Scientist: The target is a bacterial type II toxin-antitoxin system RelE/ParE family toxin.

Its sequence is: MKVTLHPAAEQDVHEAAAFYEREGSPIVAARFVAEFKRLAALLLEHPDIGSPRSNGQRGFAMSVFPYTVVYRVIADEVRILVVKHDSKRPGFGGRRA

The starting minibinder is: MRIIEAYIEKLDEDNIEAVVEYEDEDGNLQRKSRIFPKKDYEDGDAYIKAWTALAQLKSEVQQ

A model of the two together, with the target as the first chain:
């Protein structure tokens, strides 16, 4: 089992971290990135814990930050497709593969 | 050089690996990786270190 990060999802993480650095502090931004990395590890160990979505995708909400990670499982790969603020439209990033 | 794929892989219950697969200037497939035994880290830290190493390996390929 492996985990990969779609380039657009990597950008999502960078944008969120930059937002928290500007509006909060470098400490808050680092905590966001650390919590994302912990969530990615959790998905690698337990790919089935996310809530099913359309198109074979799953969503899992971060516990400390108002963000949801959207991913899919293809054979032995967890592919993280979207990292979005919960205020975004439900279909945000839905065409990412 | 062109990165083909970058990922974290669970090798077994005790070991994870950060992997970058890339195409060198001659068009040959190459691989850089680093293994993180979970026993060497506190709970969860092996994965955080693996993600950090993945970013470092990607940077090394592009130098």
């Amino acid at each position: 089992m492996k985990v990969t990060l779609h380039p657009a999802a990597e950008q999502d993480v960078h944008e969120a971290a930059a937002f928290y650095e500007r509006e909060g502090s470098p400490i808050v931004a680092a905590r966001f990135v650390a919590e994302f990395k912990r969530l990615a590890a959790l998905l690698l160990e337990h790919p089935d814990i996310g809530s099913p979505r359309s198109n074979g995708q799953r969503g899992f909400a971060m516990s400390v930050f108002p963000y949801t990670v959207v991913y899919r499982v293809i054979a032995d790969e967890v592919r993280i497709l979207v990292v979005k603020h919960d205020s975004k439209r439900p279909g945000f990033g839905g065409r990412r593969a | 050089m062109r990165i083909i794929e970058a990922y974290i892989e669970k090798l077994d219950e005790d070991n994870i690996e950060a992997v970058v697969e890339y195409e060198d200037e001659d068009g040959n497939l190459q691989r850089k990786s680093r293994i993180f035994p979970k026993k060497d880290y506190e709970d969860g830290d092996a994965y955080i270190k693996a993600w950090t190493a993945l970013a470092q390996l990607k940077s090394e390929v592009q130098q």

Colleague: All structures and binding effects here are computed predictions, not measurements.

Scientist: The first mutant swaps Tyr47 to Thr in the binder's helix. Our baseline, the starting design, has no reliable placement on the target, so the tyrosine's partners are unknown. Is the mutant a stronger binder?

Colleague: No, it's predicted to bind about as well. Its placement is also uncertain, and Tyr47 stays.

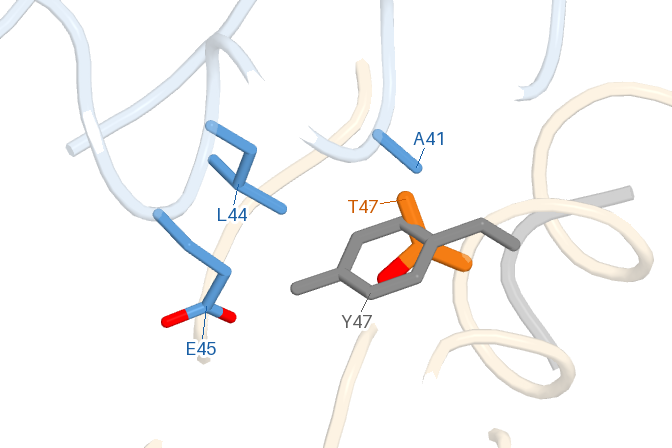
Binder Tyr47 to Thr, with the old side chain gray, the new one orange, and target Ala41, Leu44 and Glu45 blue. Only one of the repeated predictions is pictured each time, with dashes for its possible hydrogen bonds; the text follows the consensus of the predictions, so the two can differ.

Scientist: Does pairing Ala6 to Thr with Lys10 to Gln, in the binder's first strand, raise, lower or preserve binding?

Colleague: It lowers predicted binding. The swaps add a branched side chain and remove a positive charge, but no dependable contacts show which matters.

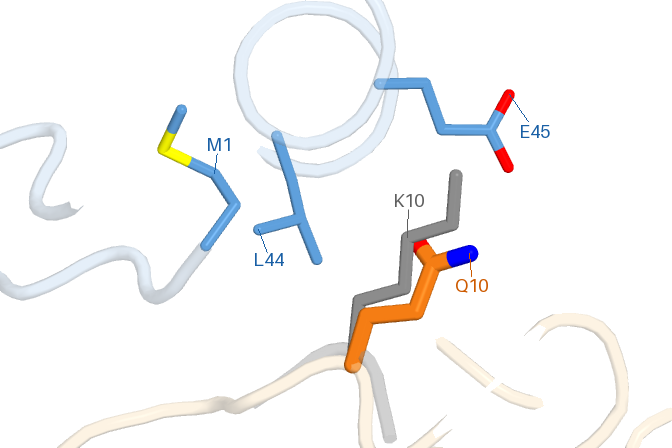
Binder Lys10 to Gln, with target Met1, Leu44 and Glu45.

Scientist: Take Ile8 to Val in that strand, with Ile48 to Asp in the helix. Does this mutant outperform the baseline?

Colleague: No, it's predicted to underperform, and still finds no clear position. Both swaps remove hydrophobic surface, which might matter for folding or binding.

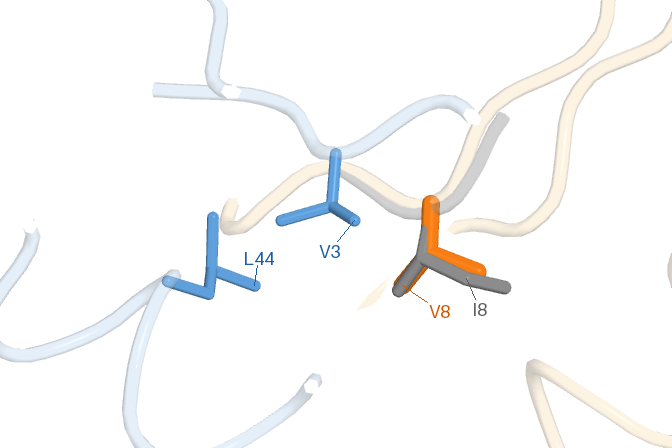
Binder Ile8 to Val, with target Val3 and Leu44.

Scientist: With Ile48 to Glu and Trp51 to His in its helix, does the binder hold on as well as before?

Colleague: No, it's expected to hold on less well. Making two hydrophobic positions more polar may be the cost, though there's no trustworthy interface to confirm that.

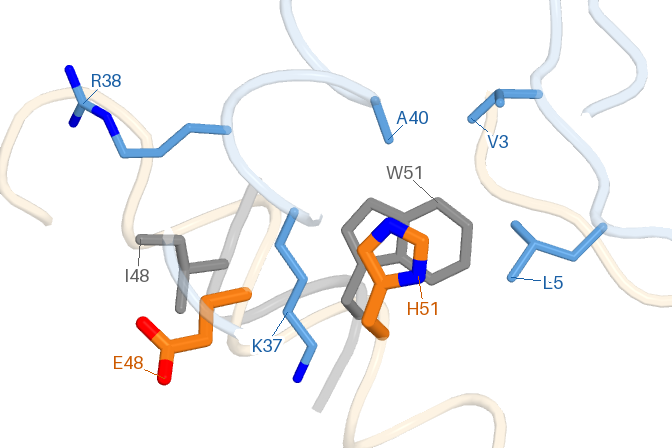
Binder Trp51 to His and Ile48 to Glu, with target Val3, Leu5, Lys37, Arg38 and Ala40.

Scientist: True or false: Glu5 to Gln, in the binder's first strand, would beat the baseline.

Colleague: False, the two tie in the predictions. Removing this charge leaves the complex unsettled, and we keep the starting design.

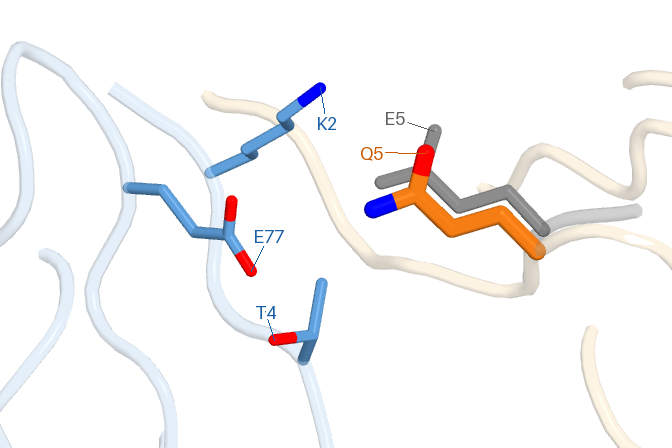
Binder Glu5 to Gln, with target Lys2, Thr4 and Glu77.

Scientist: With Trp51 to Tyr and Gln62 to Ser, both in the binder's helix, is binding tightened or loosened?

Colleague: Loosened, by the look of the prediction. Both side chains shrink, but without a credible docking the cause stays open.

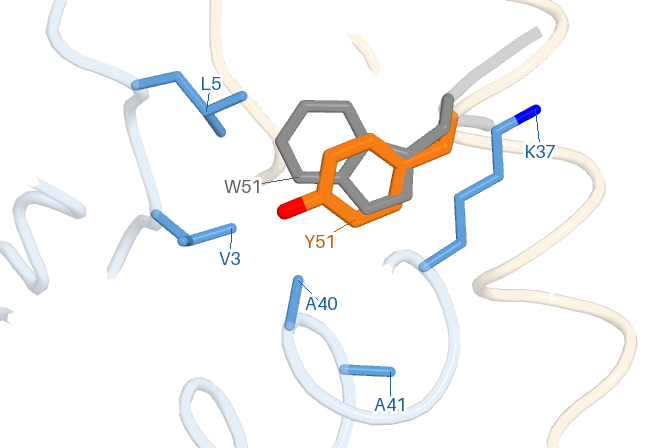
Binder Trp51 to Tyr, with target Leu5, Lys37 and Ala40.

Scientist: What about Ile48 to Met alone, in the same helix? Is that a stronger binder?

Colleague: Yes, it's predicted to be stronger, and it becomes the baseline. The binder now has a well-defined position, with its Met48 against Ala34 and Lys37 on a target helix. Methionine is long, flexible and nonpolar, so it may reach the alanine and the lysine's hydrocarbon stem better than branched isoleucine or the acidic side chains.

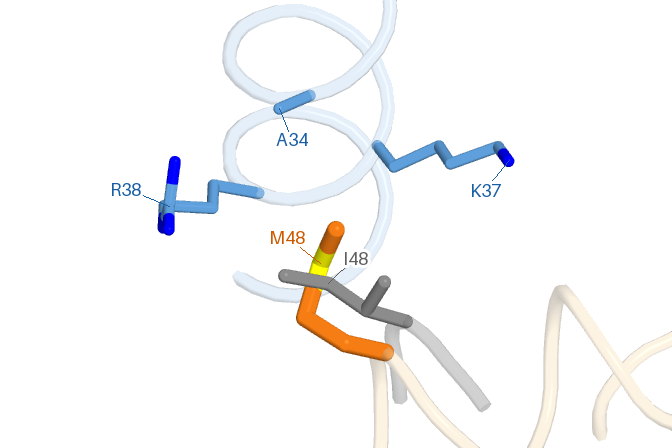
Binder Ile48 to Met, with target Ala34, Lys37 and Arg38.

Scientist: Now the binder takes Lys10 to Met and Met48 to Ile. Met48 has those helix contacts. Lys10 makes a backbone-to-backbone hydrogen bond with target Met1, lies against target Leu44 and Glu45, and forms a salt bridge with that glutamate. Is binding raised, lowered or preserved?

Colleague: Lowered, in the prediction, and the defined placement disappears. Undoing Met48 could explain that by itself, although methionine at position 10 also cannot form the salt bridge.

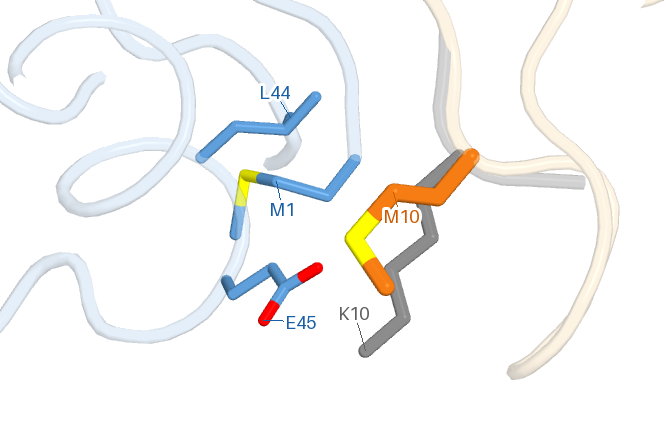
Binder Lys10 to Met, with target Met1, Leu44 and Glu45.

Scientist: Consider Leu29 to Pro in the binder's third strand and Thr52 to Asp in its helix. Neither old residue consistently touches the target. Is it correct to say this mutant outperforms the baseline?

Colleague: It is, according to the prediction, and both swaps carry forward. Pro29 makes no lasting contact, while Asp52 just grazes target Lys37. Opposite charges may help, but so faint a contact can't settle which swap is responsible.

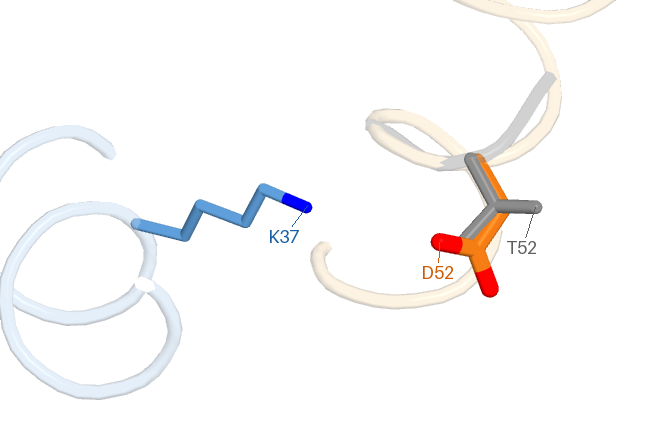
Binder Thr52 to Asp, with target Lys37.

Scientist: Tyr7, in the binder's first strand, rests against target Lys2. With Tyr7 to Gln, does it still hold on as well?

Colleague: No, its predicted hold is far weaker, and it no longer docks convincingly. The ring probably gives the lysine's long stem a broad surface that glutamine can't supply.

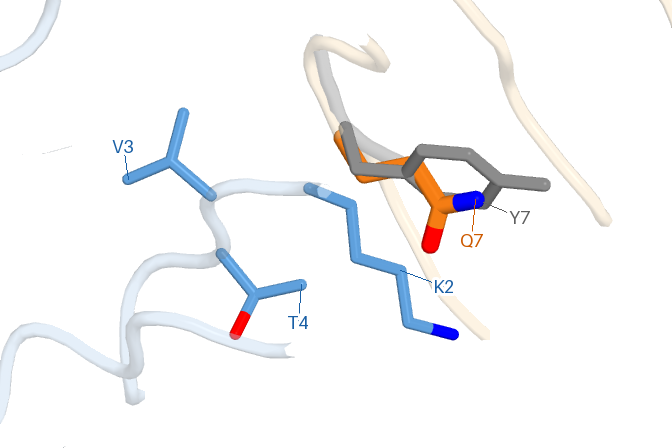
Binder Tyr7 to Gln, with target Lys2, Val3 and Thr4.

Scientist: Binder Glu9, on the same strand, also leans on target Lys2. True or false: Tyr7 to Asp with Glu9 to Met would outperform the baseline.

Colleague: False, it's predicted to fall far short, with no settled placement. Losing the ring again looks costly, even with an acid offered to the lysine, though the Glu9 swap may contribute.

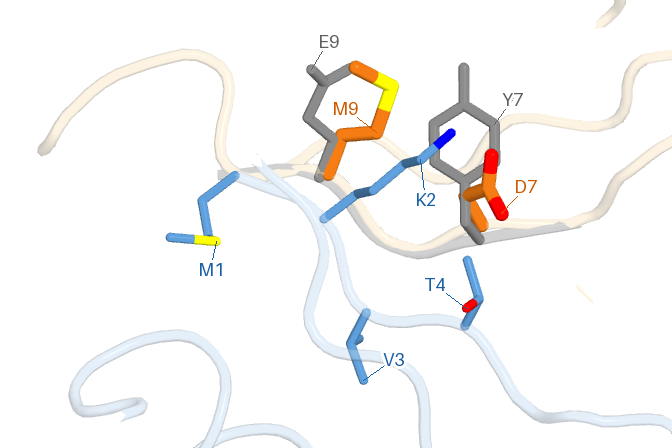
Binder Tyr7 to Asp and Glu9 to Met, with target Met1, Lys2, Val3 and Thr4.

Scientist: In this baseline, the binder's helical Tyr47 nestles against target Ala41, Leu44 and Glu45, and hydrogen-bonds to that glutamate. Does Tyr47 to Asp tighten or loosen binding?

Colleague: It loosens modelled binding greatly, and the binder's position becomes uncertain. Aspartate likely gives up the packing while bringing negative charge toward target Glu45. Threonine may have been harmless earlier because that design had no settled interface to lose.

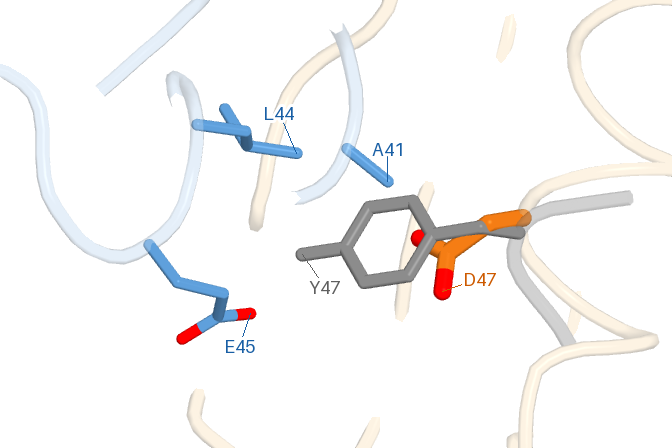
Binder Tyr47 to Asp, with target Ala41, Leu44 and Glu45.

Scientist: Next, the binder takes Lys10 to Asn and Trp51 to Glu. Lys10 contacts target Met1, Leu44 and Glu45. Trp51 sits against target Leu5, Lys37 and Ala40, and hydrogen-bonds to the Lys37 backbone. Is this a stronger binder?

Colleague: No, it's predicted to be much weaker, with no reliable docking. Asparagine can't keep the salt bridge, and glutamate puts a charge on a largely nonpolar patch. Either or both could account for the drop.

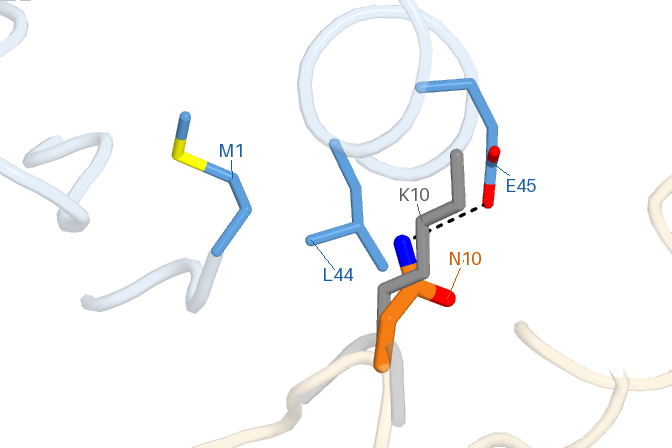
Binder Lys10 to Asn, with target Met1, Leu44 and Glu45.

Scientist: Lys39, in a binder loop, has no persistent target contact. Does Lys39 to Ser raise, lower or preserve binding?

Colleague: It raises predicted binding, so this mutant is the new baseline. Ser39 has no regular partner on the target either, so its contacts don't explain the gain.

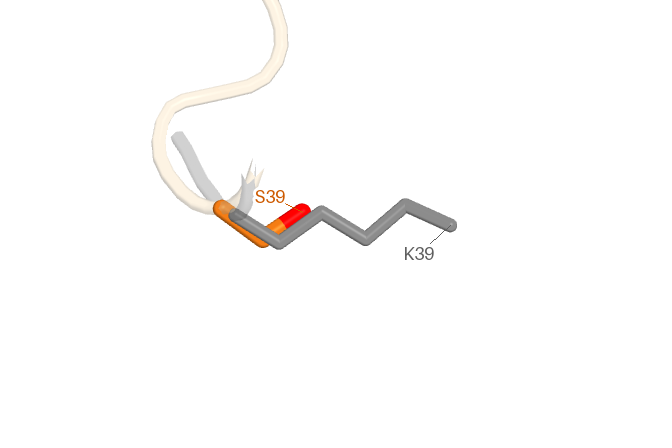
Binder Lys39 to Ser, with no target residue close enough to be drawn.

Scientist: Take Glu5 to His and Tyr7 to Phe in the binder's first strand. Glu5 forms a salt bridge with target Lys2 but lies near the like charge of target Glu77. Tyr7 now touches target Lys2 and Thr4. Does this mutant outperform the baseline?

Colleague: No, it's computed to underperform. Phe7 keeps both contacts, and binder Asp52 gains a salt bridge to target Lys37, but His5 makes no stable contact. I suspect the lost bridge to Lys2, though the missing tyrosine hydroxyl could matter too.

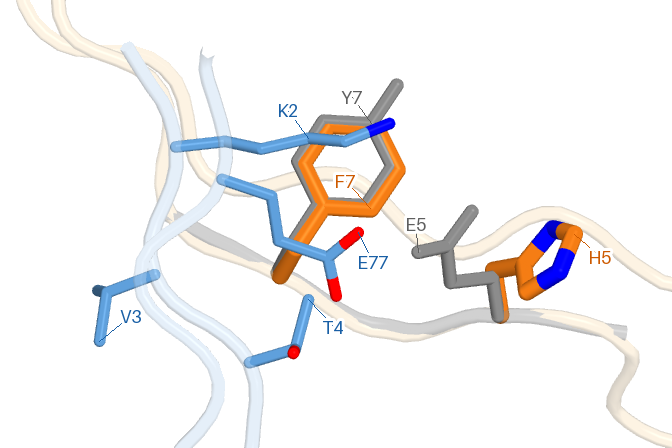
Binder Tyr7 to Phe and Glu5 to His, with target Lys2, Val3, Thr4 and Glu77.

Scientist: In the binder's helix, consider Asp45 to Glu and Trp51 to Phe. Asp45 has no consistent target partner, while Trp51 has its packing and its hydrogen bond to the target Lys37 backbone. Does the mutant hold on as well?

Colleague: Yes, and even better in the prediction, so both swaps join the baseline. Binder Glu45 still lacks a steady contact. Phe51 stays against target Lys37 and Ala40, giving up target Leu5 and the hydrogen bond, while binder Asp52 gains a salt bridge with Lys37. A compact, wholly nonpolar ring may suit this patch better than the histidine, tyrosine or glutamate seen earlier, but none of these swaps occurs alone.

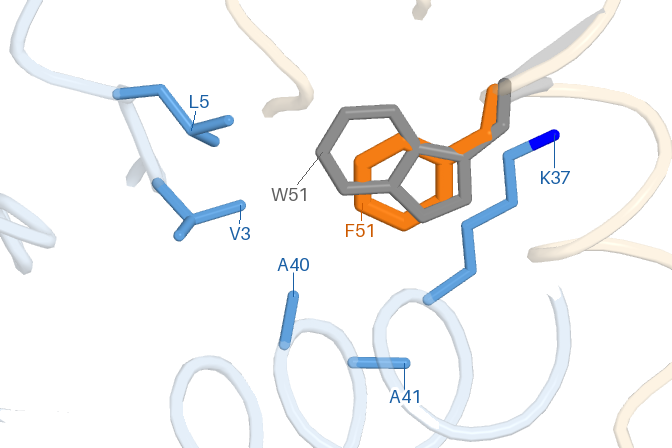
Binder Trp51 to Phe, with target Leu5, Lys37, Ala40 and Ala41.

Scientist: Binder Glu5 still bridges to target Lys2 near target Glu77, and Glu42, in a binder loop, has no lasting contact. True or false: Glu5 to Lys with Glu42 to Gly would beat the baseline.

Colleague: False, it's expected to underperform. Lys5 forms a salt bridge with Glu77 but now sits near the positive Lys2. As with histidine, this suggests Lys2 is the more useful partner once the binder is docked, which it isn't reliably in the glutamine tie. Glycine might also make the loop too flexible.

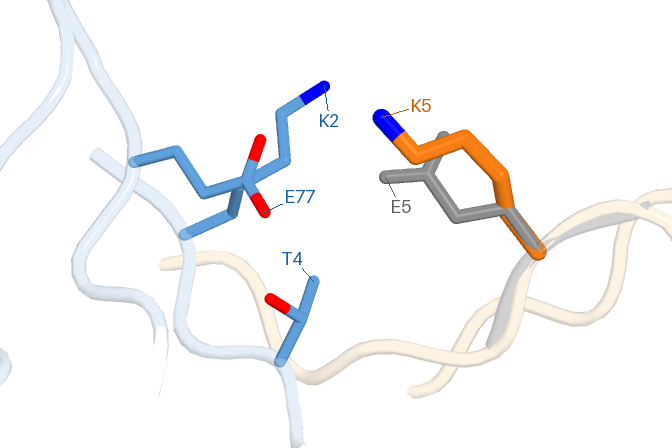
Binder Glu5 to Lys, with target Lys2, Thr4 and Glu77.

Scientist: Which design is best overall?

Colleague: The one carrying Leu29 to Pro, Lys39 to Ser, Asp45 to Glu, Ile48 to Met, Trp51 to Phe and Thr52 to Asp. It's predicted to bind far better than the start, with a confidently modelled interface.

Its sequence is: MRIIEAYIEKLDEDNIEAVVEYEDEDGNPQRKSRIFPKSDYEDGEAYMKAFDALAQLKSEVQQ

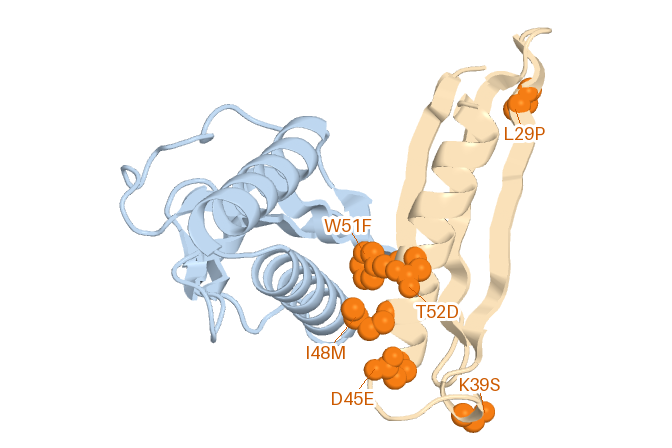
The final complex, with the target pale blue, the binder pale orange, and side chains that differ from the start as orange spheres.

Scientist: So what does this target want from a binder?

Colleague: The predictions favor a strand and a helix working together. On the binder's strand, Ile8 and Lys10 make backbone hydrogen bonds to target Val3 and Met1. An aromatic ring at position 7 covers target Lys2 and Thr4, with binder Glu9 also against that lysine. An acid at position 5 pairs with target Lys2, and a lysine at position 10 with target Glu45.

On the binder's helix, they favor tyrosine at 47 against target Ala41, Leu44 and Glu45, flexible methionine at 48 against target Ala34 and Lys37, and a nonpolar ring at 51 against target Lys37 and Ala40. Binder Lys38, in a loop, and helical Asp52 and Lys58 add salt bridges to target Glu45, Lys37 and Glu10, respectively.

The clearest things to avoid are trading the binder's ring at 7 for a smaller polar group and putting an acid at 47. Paired swaps also argue, less firmly, against polar replacements at 48 and 51, and against giving up the salt bridges at 5 and 10.